# Design review of a minibinder against a Christensenella transcriptional regulator

The target is a transcriptional regulator from Christensenella, possibly a single domain of it.

Target sequence: MQTKYKIDRDTRTLILKYIRKYDEYRKWYECERDRILYPSPKQADGMPGSGKLSDPTLSSAERLEFLEKEHKSRVIRAIDQARHMIGTDIDQTLEQEETLRRCIWLSCLNAREYPFEAFDGLIFVSRRQFYRYKNQFMNDIKYLLGL

Starting binder sequence: MKKYEIPTKELKKKLESLNAEEQVKEAEEVLEKSIKVKSERNFYKVMGTLRTILYKLIDEGNEEAEKARNFKVEKIDEWEASQ

Co-folded model of the target and the binder:
Amino acid sequence: MQTKYKIDRDTRTLILKYIRKYDEYRKWYECERDRILYPSPKQADGMPGSGKLSDPTLSSAERLEFLEKEHKSRVIRAIDQARHMIGTDIDQTLEQEETLRRCIWLSCLNAREYPFEAFDGLIFVSRRQFYRYKNQFMNDIKYLLGL
Amino acid sequence: MKKYEIPTKELKKKLESLNAEEQVKEAEEVLEKSIKVKSERNFYKVMGTLRTILYKLIDEGNEEAEKARNFKVEKIDEWEASQ
Repeated sequence: MQTKYKIDRDTRTLILKYIRKYDEYRKWYECERDRILYPSPKQADGMPGSGKLSDPTLSSAERLEFLEKEHKSRVIRAIDQARHMIGTDIDQTLEQEETLRRCIWLSCLNAREYPFEAFDGLIFVSRRQFYRYKNQFMNDIKYLLGL
Repeated sequence: MKKYEIPTKELKKKLESLNAEEQVKEAEEVLEKSIKVKSERNFYKVMGTLRTILYKLIDEGNEEAEKARNFKVEKIDEWEASQ
């Protein structure tokens, strides 16, 4: 029996760690992007020149380019792109796809609380399909990050 | 006005009929065309369809499929920037 999307244990652990940090990284990213796009006139304790993203010789476009290259930004982007690909090779409605994405996401955050059986009646895939899509999702993140 | 889309059922059938070298070439050609897709849902269905073939070939040690996977990552970034 061929297991097409097998991921070694250490890589799987790292991917799950990134998924658990995604909300933290997303919050960081949105804050940094907002500071670049909507700068305040000199913040109360904000002398220019703090950190690379705060370099006063950089334009907003240059700062956004550096932001996109940050490790946390690459992780966020890989996870977002992989989420869009969950279950895309089967014929389902948009609502069904979004529900499956949420269920896969929850299962990655906490597999003990969210096994397939926790979603009975919410998703229209078999148990085997569910874990195939979960593994596909983690494989997509692996390759998007170059792991 | 009619939006450009890539029909993924037909793409999957075509890919299944091709050998590994042809599958990589077809994937690269589809990736070039994918930038014209307007629908996010269709775009990511195309990416997922290509992923299934490319992951299989990469697992078999196909270096050209690894290059095509990298090209797919570049096309995703390009497509999102054009939206």

All structures and binding changes described here are computed predictions, not measurements.

1. The starting binder is the first template, the best design so far, and receives Val73 to Ala and Asp77 to Gln in helix 4. Val73 rests against target Leu144, while Asp77 grazes target Gln81. The variant is predicted to gain affinity. Gln77 hydrogen-bonds to Gln81, Ala73 sits lightly by target Tyr143 and Leu144, and binder Tyr44 gains a backbone hydrogen bond with target Thr88. The new bonds may outweigh the lost packing, though neither replacement is tested alone. Both enter the template.

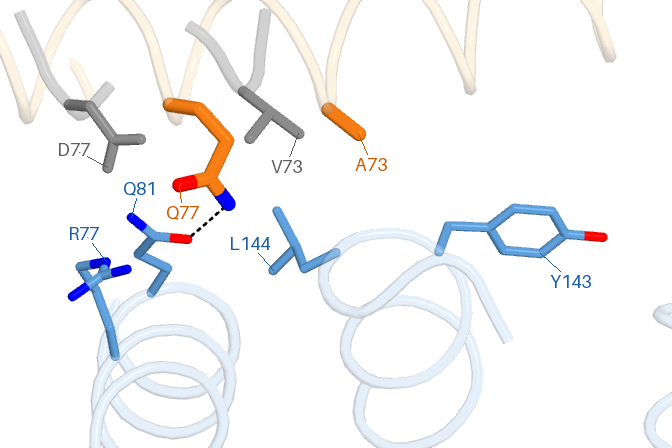
Asp77 to Gln and Val73 to Ala, with old side chains gray, new ones orange, and target residues including Gln81, Tyr143 and Leu144 blue. In every panel, a dashed line is a polar contact in that particular model; the description keeps to bonds found in a majority of the models.

2. Lys45 to Gln in helix 3 accompanies Glu80 to Ala in helix 4. Lys45 forms a salt bridge with target Glu97, and Glu80 lies against target Gln81. This design is computed to be affinity-enhancing. Gln45 and Ala80 only brush the target, but binder Ala73 settles against target Tyr143. The salt bridge appears dispensable, although the contacts do not clearly explain the gain. Both replacements are carried forward.

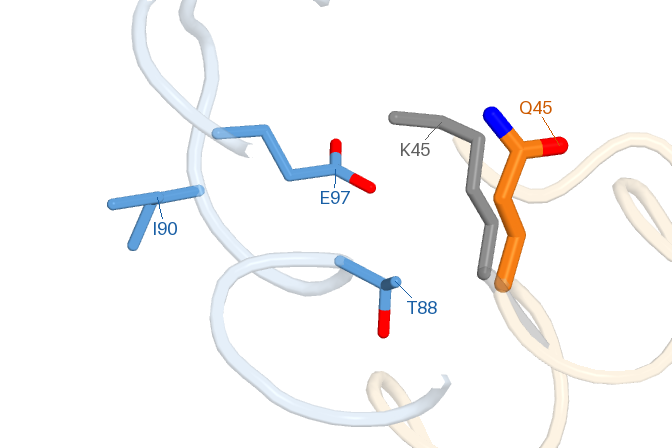
Lys45 to Gln, with target Thr88, Ile90 and Glu97.

3. Tyr55 to Trp in helix 3 comes with Asn70 to Glu in helix 4. Tyr55 contacts target Tyr5, Gln136 and Asn139 and hydrogen-bonds to Asp140; Asn70 skims target Tyr143. The predicted binding verdict is unfavorable, and the template stays. Trp55 reaches additionally to target Arg132 and Asn135 but lacks the Asp140 bond, while Glu70 leans on Tyr143. Broader contact may not repay the lost hydroxyl or the added negative charge.

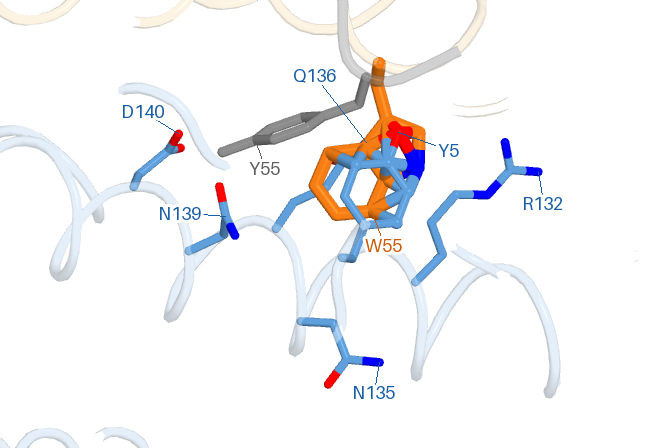
Tyr55 to Trp, with target Tyr5, Arg132, Gln136, Asn139 and Asp140.

4. Helix 3 receives Glu40 to Gln and Tyr44 to Leu. Glu40 just reaches target His84, while Tyr44 lies across target Gln81 and His84. The computed call is far worse binding. Leu44 keeps His84 and the backbone bond to target Thr88 but loses Gln81, and Gln40 makes no lasting contact. Leucine may cover this helical surface less well than a long, polar-tipped ring.

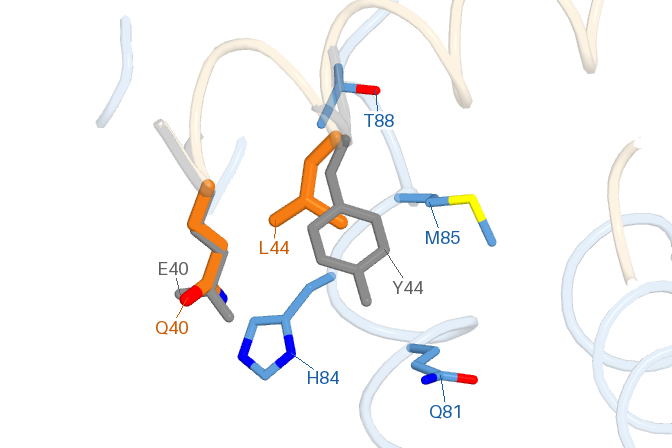
Tyr44 to Leu and Glu40 to Gln, with target Gln81, His84, Met85 and Thr88.

5. Arg41 to Trp and Asp59 to Asn alter opposite ends of helix 3. Arg41 lightly contacts target Leu94 and Glu97, and Asp59 rests on target Tyr5. Following these replacements, the binder is expected to bind much more weakly. It cannot be placed reliably on the target, so contacts offer no explanation. Each replacement removes a charge, and either could be responsible.

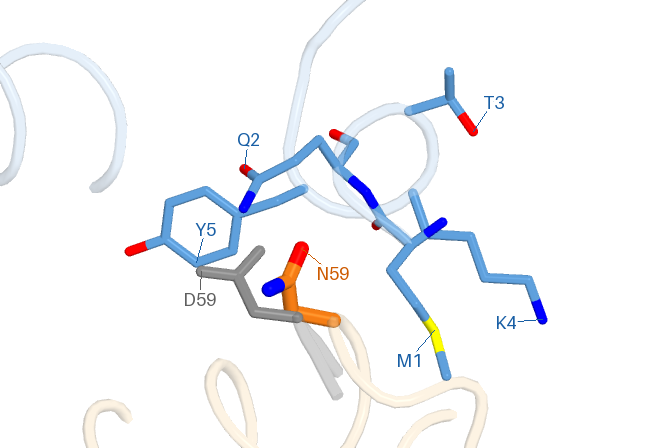
Asp59 to Asn, with target Met1 through Tyr5.

6. Tyr44 to Phe removes only the hydroxyl from the ring lying against target Gln81 and His84. With this replacement, recognition of the target is predicted to deteriorate sharply. No dependable bound structure emerges. The polar tip evidently matters, although the template shows no hydrogen bond from it that would explain why.

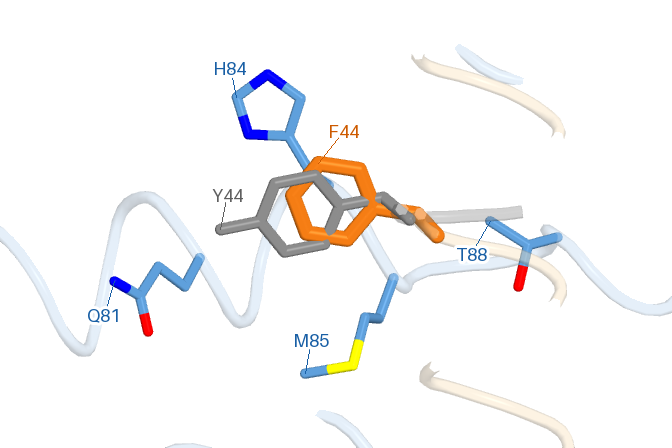
Tyr44 to Phe, with target Gln81, His84, Met85 and Thr88.

7. Gln45 to Leu is paired with Gly61 to Tyr in the loop after helix 3. The original residues make glancing contact with target Thr88 and Met1, respectively. The variant is predicted to lose much of its affinity, and its placement is uncertain. A nonpolar side chain beside Thr88 or the loss of a flexible loop glycine could be the cause.

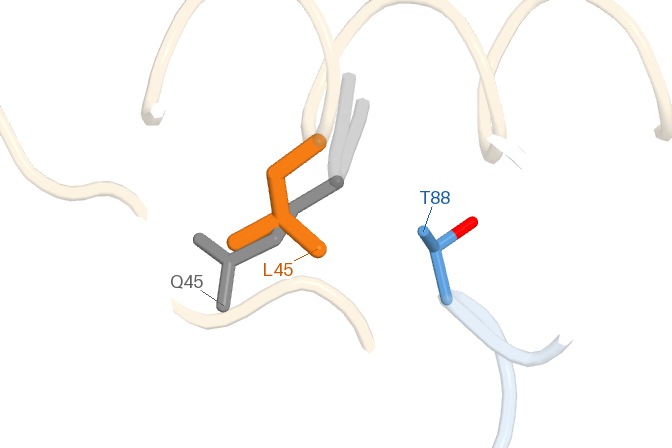
Gln45 to Leu, with target Thr88.

8. Lys12 to Asn in helix 1 accompanies Arg51 to Met in helix 3. Lys12 grazes target Asp89. Arg51 lies against target Met85 and Gln136, hydrogen-bonds to the Met85 backbone and forms a salt bridge with target Asp140. This design is modelled as strongly affinity-lowering, with no trustworthy complex. Methionine cannot supply the positive partner for Asp140, which may matter in this template, but the Lys12 replacement could contribute too.

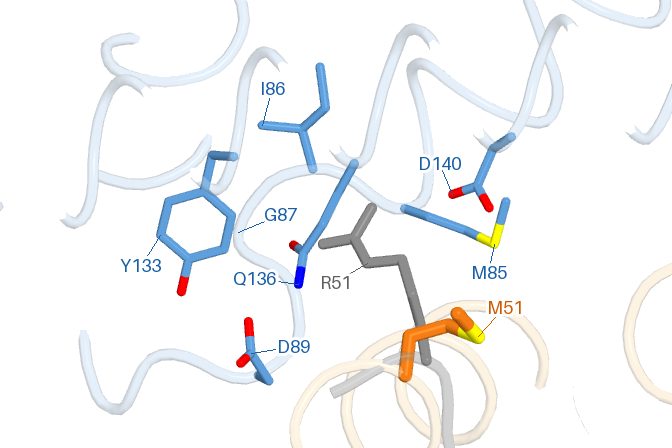
Arg51 to Met, with target Met85, Asp89, Gln136 and Asp140.

9. Arg51 to His is combined with Arg69 to Trp in helix 4. Arg51 links target Met85 and Asp140, while Arg69 lies along target Tyr143 and hydrogen-bonds to it. The computed verdict on binding is very unfavorable. The bound arrangement is unresolved; plausibly, neither ring reproduces arginine's reach and charge, but their effects cannot be separated here.

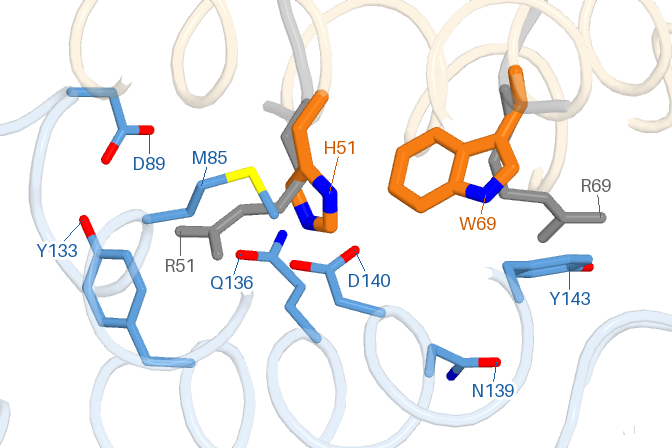
Arg51 to His and Arg69 to Trp, with target Met85, Asp140 and Tyr143.

10. Helix 3 takes Tyr44 to Ala and Glu60 to Asn. Tyr44 covers target Gln81 and His84, whereas Glu60 has no regular target partner. The predicted call is worse binding. Ala44 retains the backbone bond to target Thr88 but loses the ring's packing, and binder Gln77 loses its bond to Gln81. Uncovering this patch probably hurts, though that does not explain why this design suffers less than the phenylalanine one.

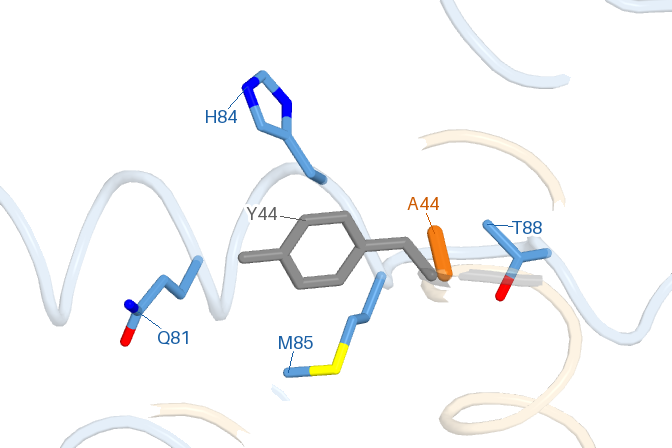
Tyr44 to Ala, with target Gln81, His84, Met85 and Thr88.

11. Asp59 to Gln comes with Glu66 to Met in helix 4. Asp59 sits against target Tyr5, and Glu66 makes no persistent contact. After these replacements, modelled binding is much weaker. Gln59 meets target Lys4 instead, Met66 remains unengaged, and binder Ala73 loses its packing with target Tyr143. These losses may contribute, as may the removal of two negative charges.

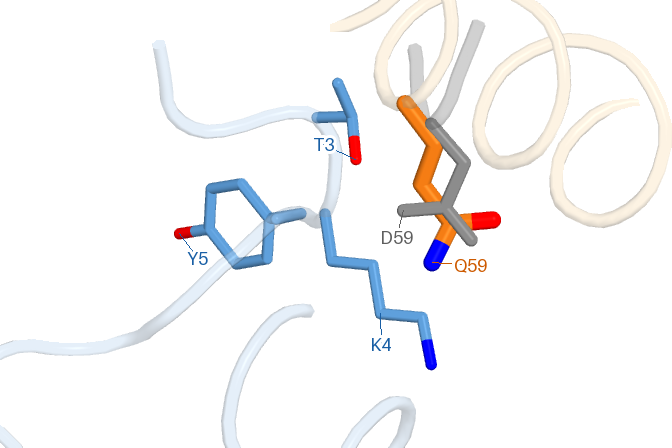
Asp59 to Gln, with target Thr3, Lys4 and Tyr5.

12. This design carries Glu40 to Asp and Tyr44 to His. Glu40 brushes target His84, which Tyr44 covers along with Gln81. Should both be made, recognition is expected to deteriorate. His44 contacts target His84 and Met85 and hydrogen-bonds to Gln81, while binder Gln77 loses its own bond to Gln81 and Asp40 is disengaged. The smaller ring seems to trade one bond for another, and the contacts leave the decline largely unexplained.

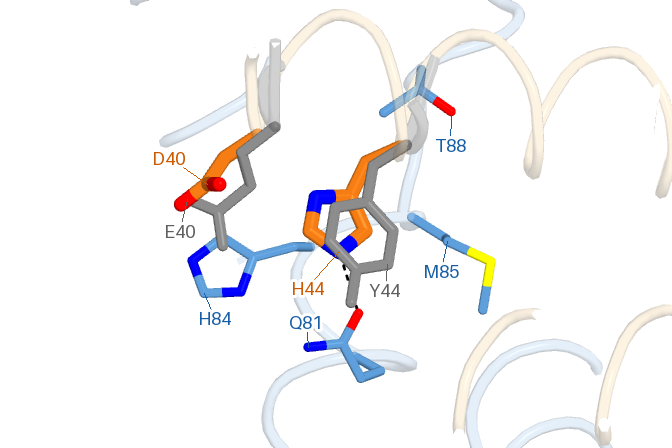
Tyr44 to His and Glu40 to Asp, with target Gln81, His84, Met85 and Thr88.

13. Lys12 to Glu is joined by Glu60 to His. Lys12 just reaches target Asp89, and Glu60 has no stable contact. The variant is predicted to lose affinity. Neither new residue engages the target, although binder Arg41 gains contact with target Leu94 and binder Tyr55 bonds to target Asn139. Placing a negative charge near Asp89 is a plausible cost.

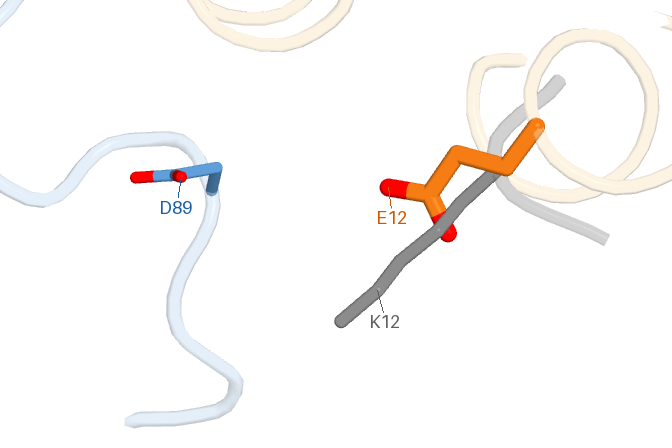
Lys12 to Glu, with target Asp89.

14. Gly48 to Tyr adds a ring where helix 3 passes close to target Met85, Thr88 and Asp89. The replacement is computed to be severely affinity-lowering. No reliable complex is obtained, probably because tyrosine does not fit at this position in the template's binding orientation.

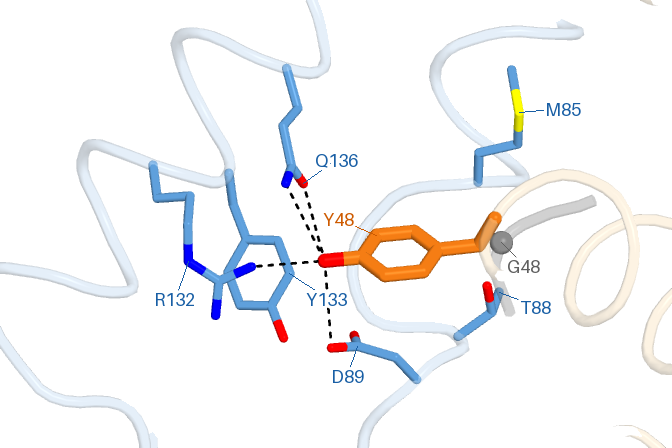
Gly48 to Tyr, with target Met85, Thr88, Asp89 and Tyr133.

15. Lys72 to Arg changes a helix 4 residue in faint contact with target Met85 and Asp140. The predicted binding verdict is strongly favorable. Arg72 forms a salt bridge with Asp140, and binder Asn70 closes against target Tyr143. Binder Tyr55 and Gln77 give up their hydrogen bonds to target Asp140 and Gln81, respectively. Arginine's longer reach and broad guanidinium group likely engage the carboxylate better than lysine can. This design becomes the template.

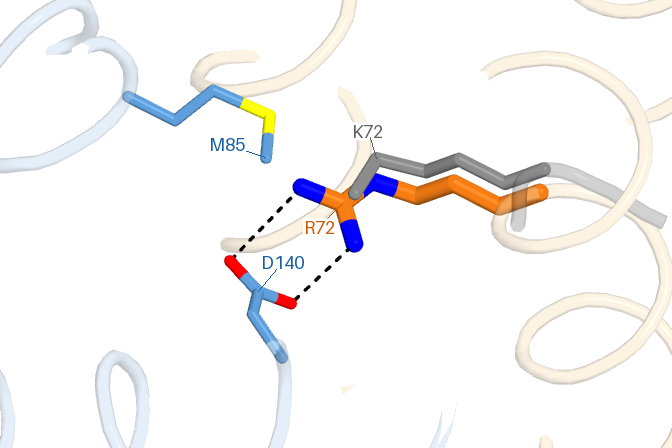
Lys72 to Arg, with target Met85 and Asp140.

16. Gln45 to His and Gly48 to Tyr are made together. Both original residues skim target Thr88, and Gly48 also borders Asp89. The computed call is worse binding. His45 bonds to the Thr88 backbone, while Tyr48 bonds to Asp89 and contacts target Tyr133. However, the binder shifts, breaking the backbone bonds from its Tyr44 to Thr88 and from its Arg51 to target Met85. The added bulk seems to win local contacts by displacing more useful ones.

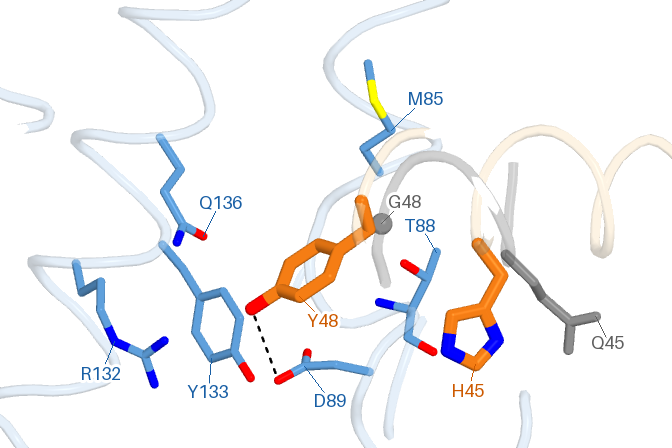
Gly48 to Tyr and Gln45 to His, with target Met85, Thr88, Asp89 and Tyr133.

17. Asn19 to Ser changes a loop residue with no sustained target contact. Following this replacement, the binder is predicted to bind about as strongly as before. Ser19 also lies away from the interface, which likely explains the indifference. The template keeps Asn19.

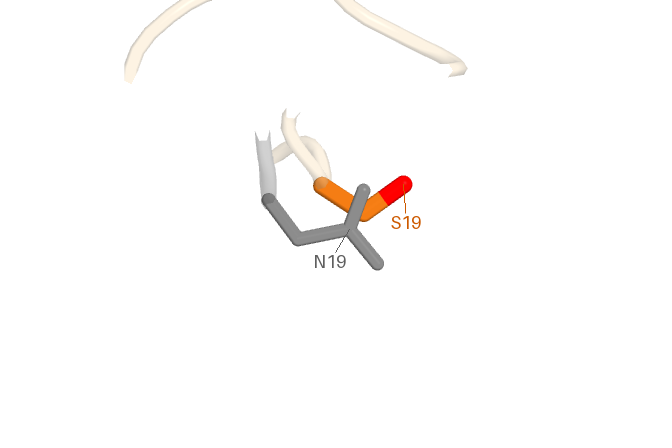
Asn19 to Ser, with no target residue near enough to draw.

18. Arg51 to Ser shortens the side chain that bonds to target Met85, Gln136 and Asp140. Should it be made, recognition is expected to continue essentially unaltered. Ser51 only grazes Gln136, and binder Thr52 gains a hydrogen bond to target Arg132. Binder Arg72 may now satisfy Asp140 well enough alone. The methionine and histidine designs lacked Arg72 and carried second replacements, so this remains an inference. The template keeps Arg51.

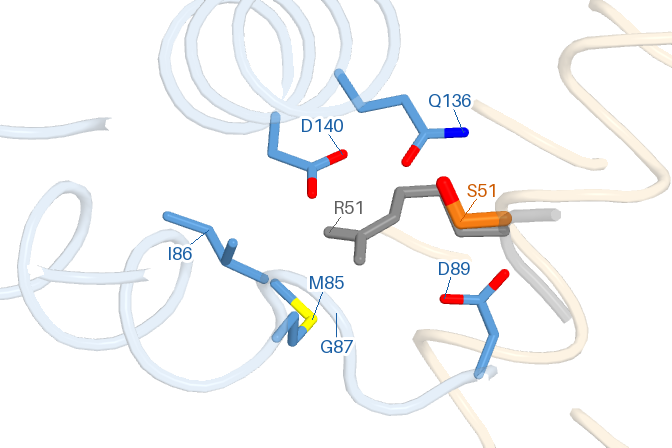
Arg51 to Ser, with target Met85, Gln136 and Asp140.

19. Arg69 to Trp, now alone, replaces the residue that lies along target Tyr143 and hydrogen-bonds to it. The variant is predicted to suffer a large loss of affinity, and its position on the target is undetermined. A rigid indole probably cannot reproduce arginine's flexible, polar contact. This replacement could by itself account for the decline in design 9.

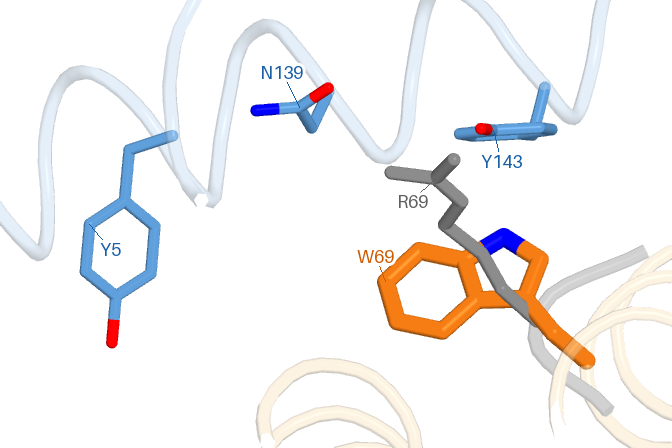
Arg69 to Trp, with target Tyr5, Asn139 and Tyr143.

The best overall is design 15, carrying Lys45 to Gln, Lys72 to Arg, Val73 to Ala, Asp77 to Gln and Glu80 to Ala. It is predicted to bind far better than the start, through a confidently modelled interface.

Final binder sequence: MKKYEIPTKELKKKLESLNAEEQVKEAEEVLEKSIKVKSERNFYQVMGTLRTILYKLIDEGNEEAEKARNFRAEKIQEWAASQ

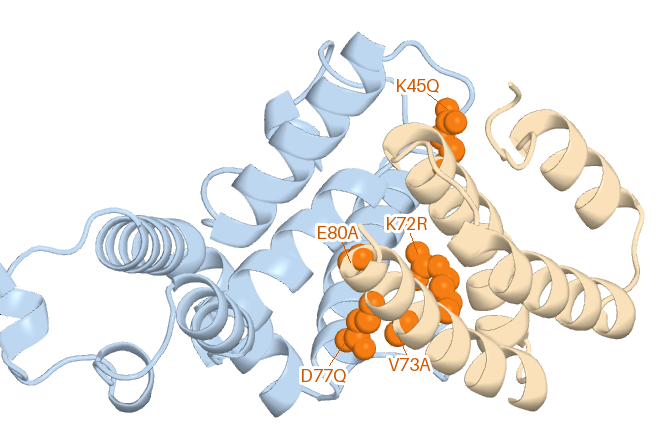
The final complex, with the target pale blue, the binder pale orange and side chains that differ from the start as orange spheres.

The predictions favor an interface carried by binder helices 3 and 4, with Arg72 paired to target Asp140, Arg69 against target Tyr143, and Tyr44 across target Gln81, His84 and Met85. Single replacements support all three, as well as glycine over tyrosine at binder position 48. Binder Arg51 makes extensive contacts, yet serine serves about equally once Arg72 is present.

Paired replacements give less certain support to alanine at binder positions 73 and 80, glutamine at 45 and 77, and keeping Lys12, Arg41, Tyr55 and Asp59. The predictions disfavor bulk at 48, tryptophan at 69 and even the conservative phenylalanine at 44. In these designs, extra contacts from larger aromatic side chains do not translate into better predicted binding.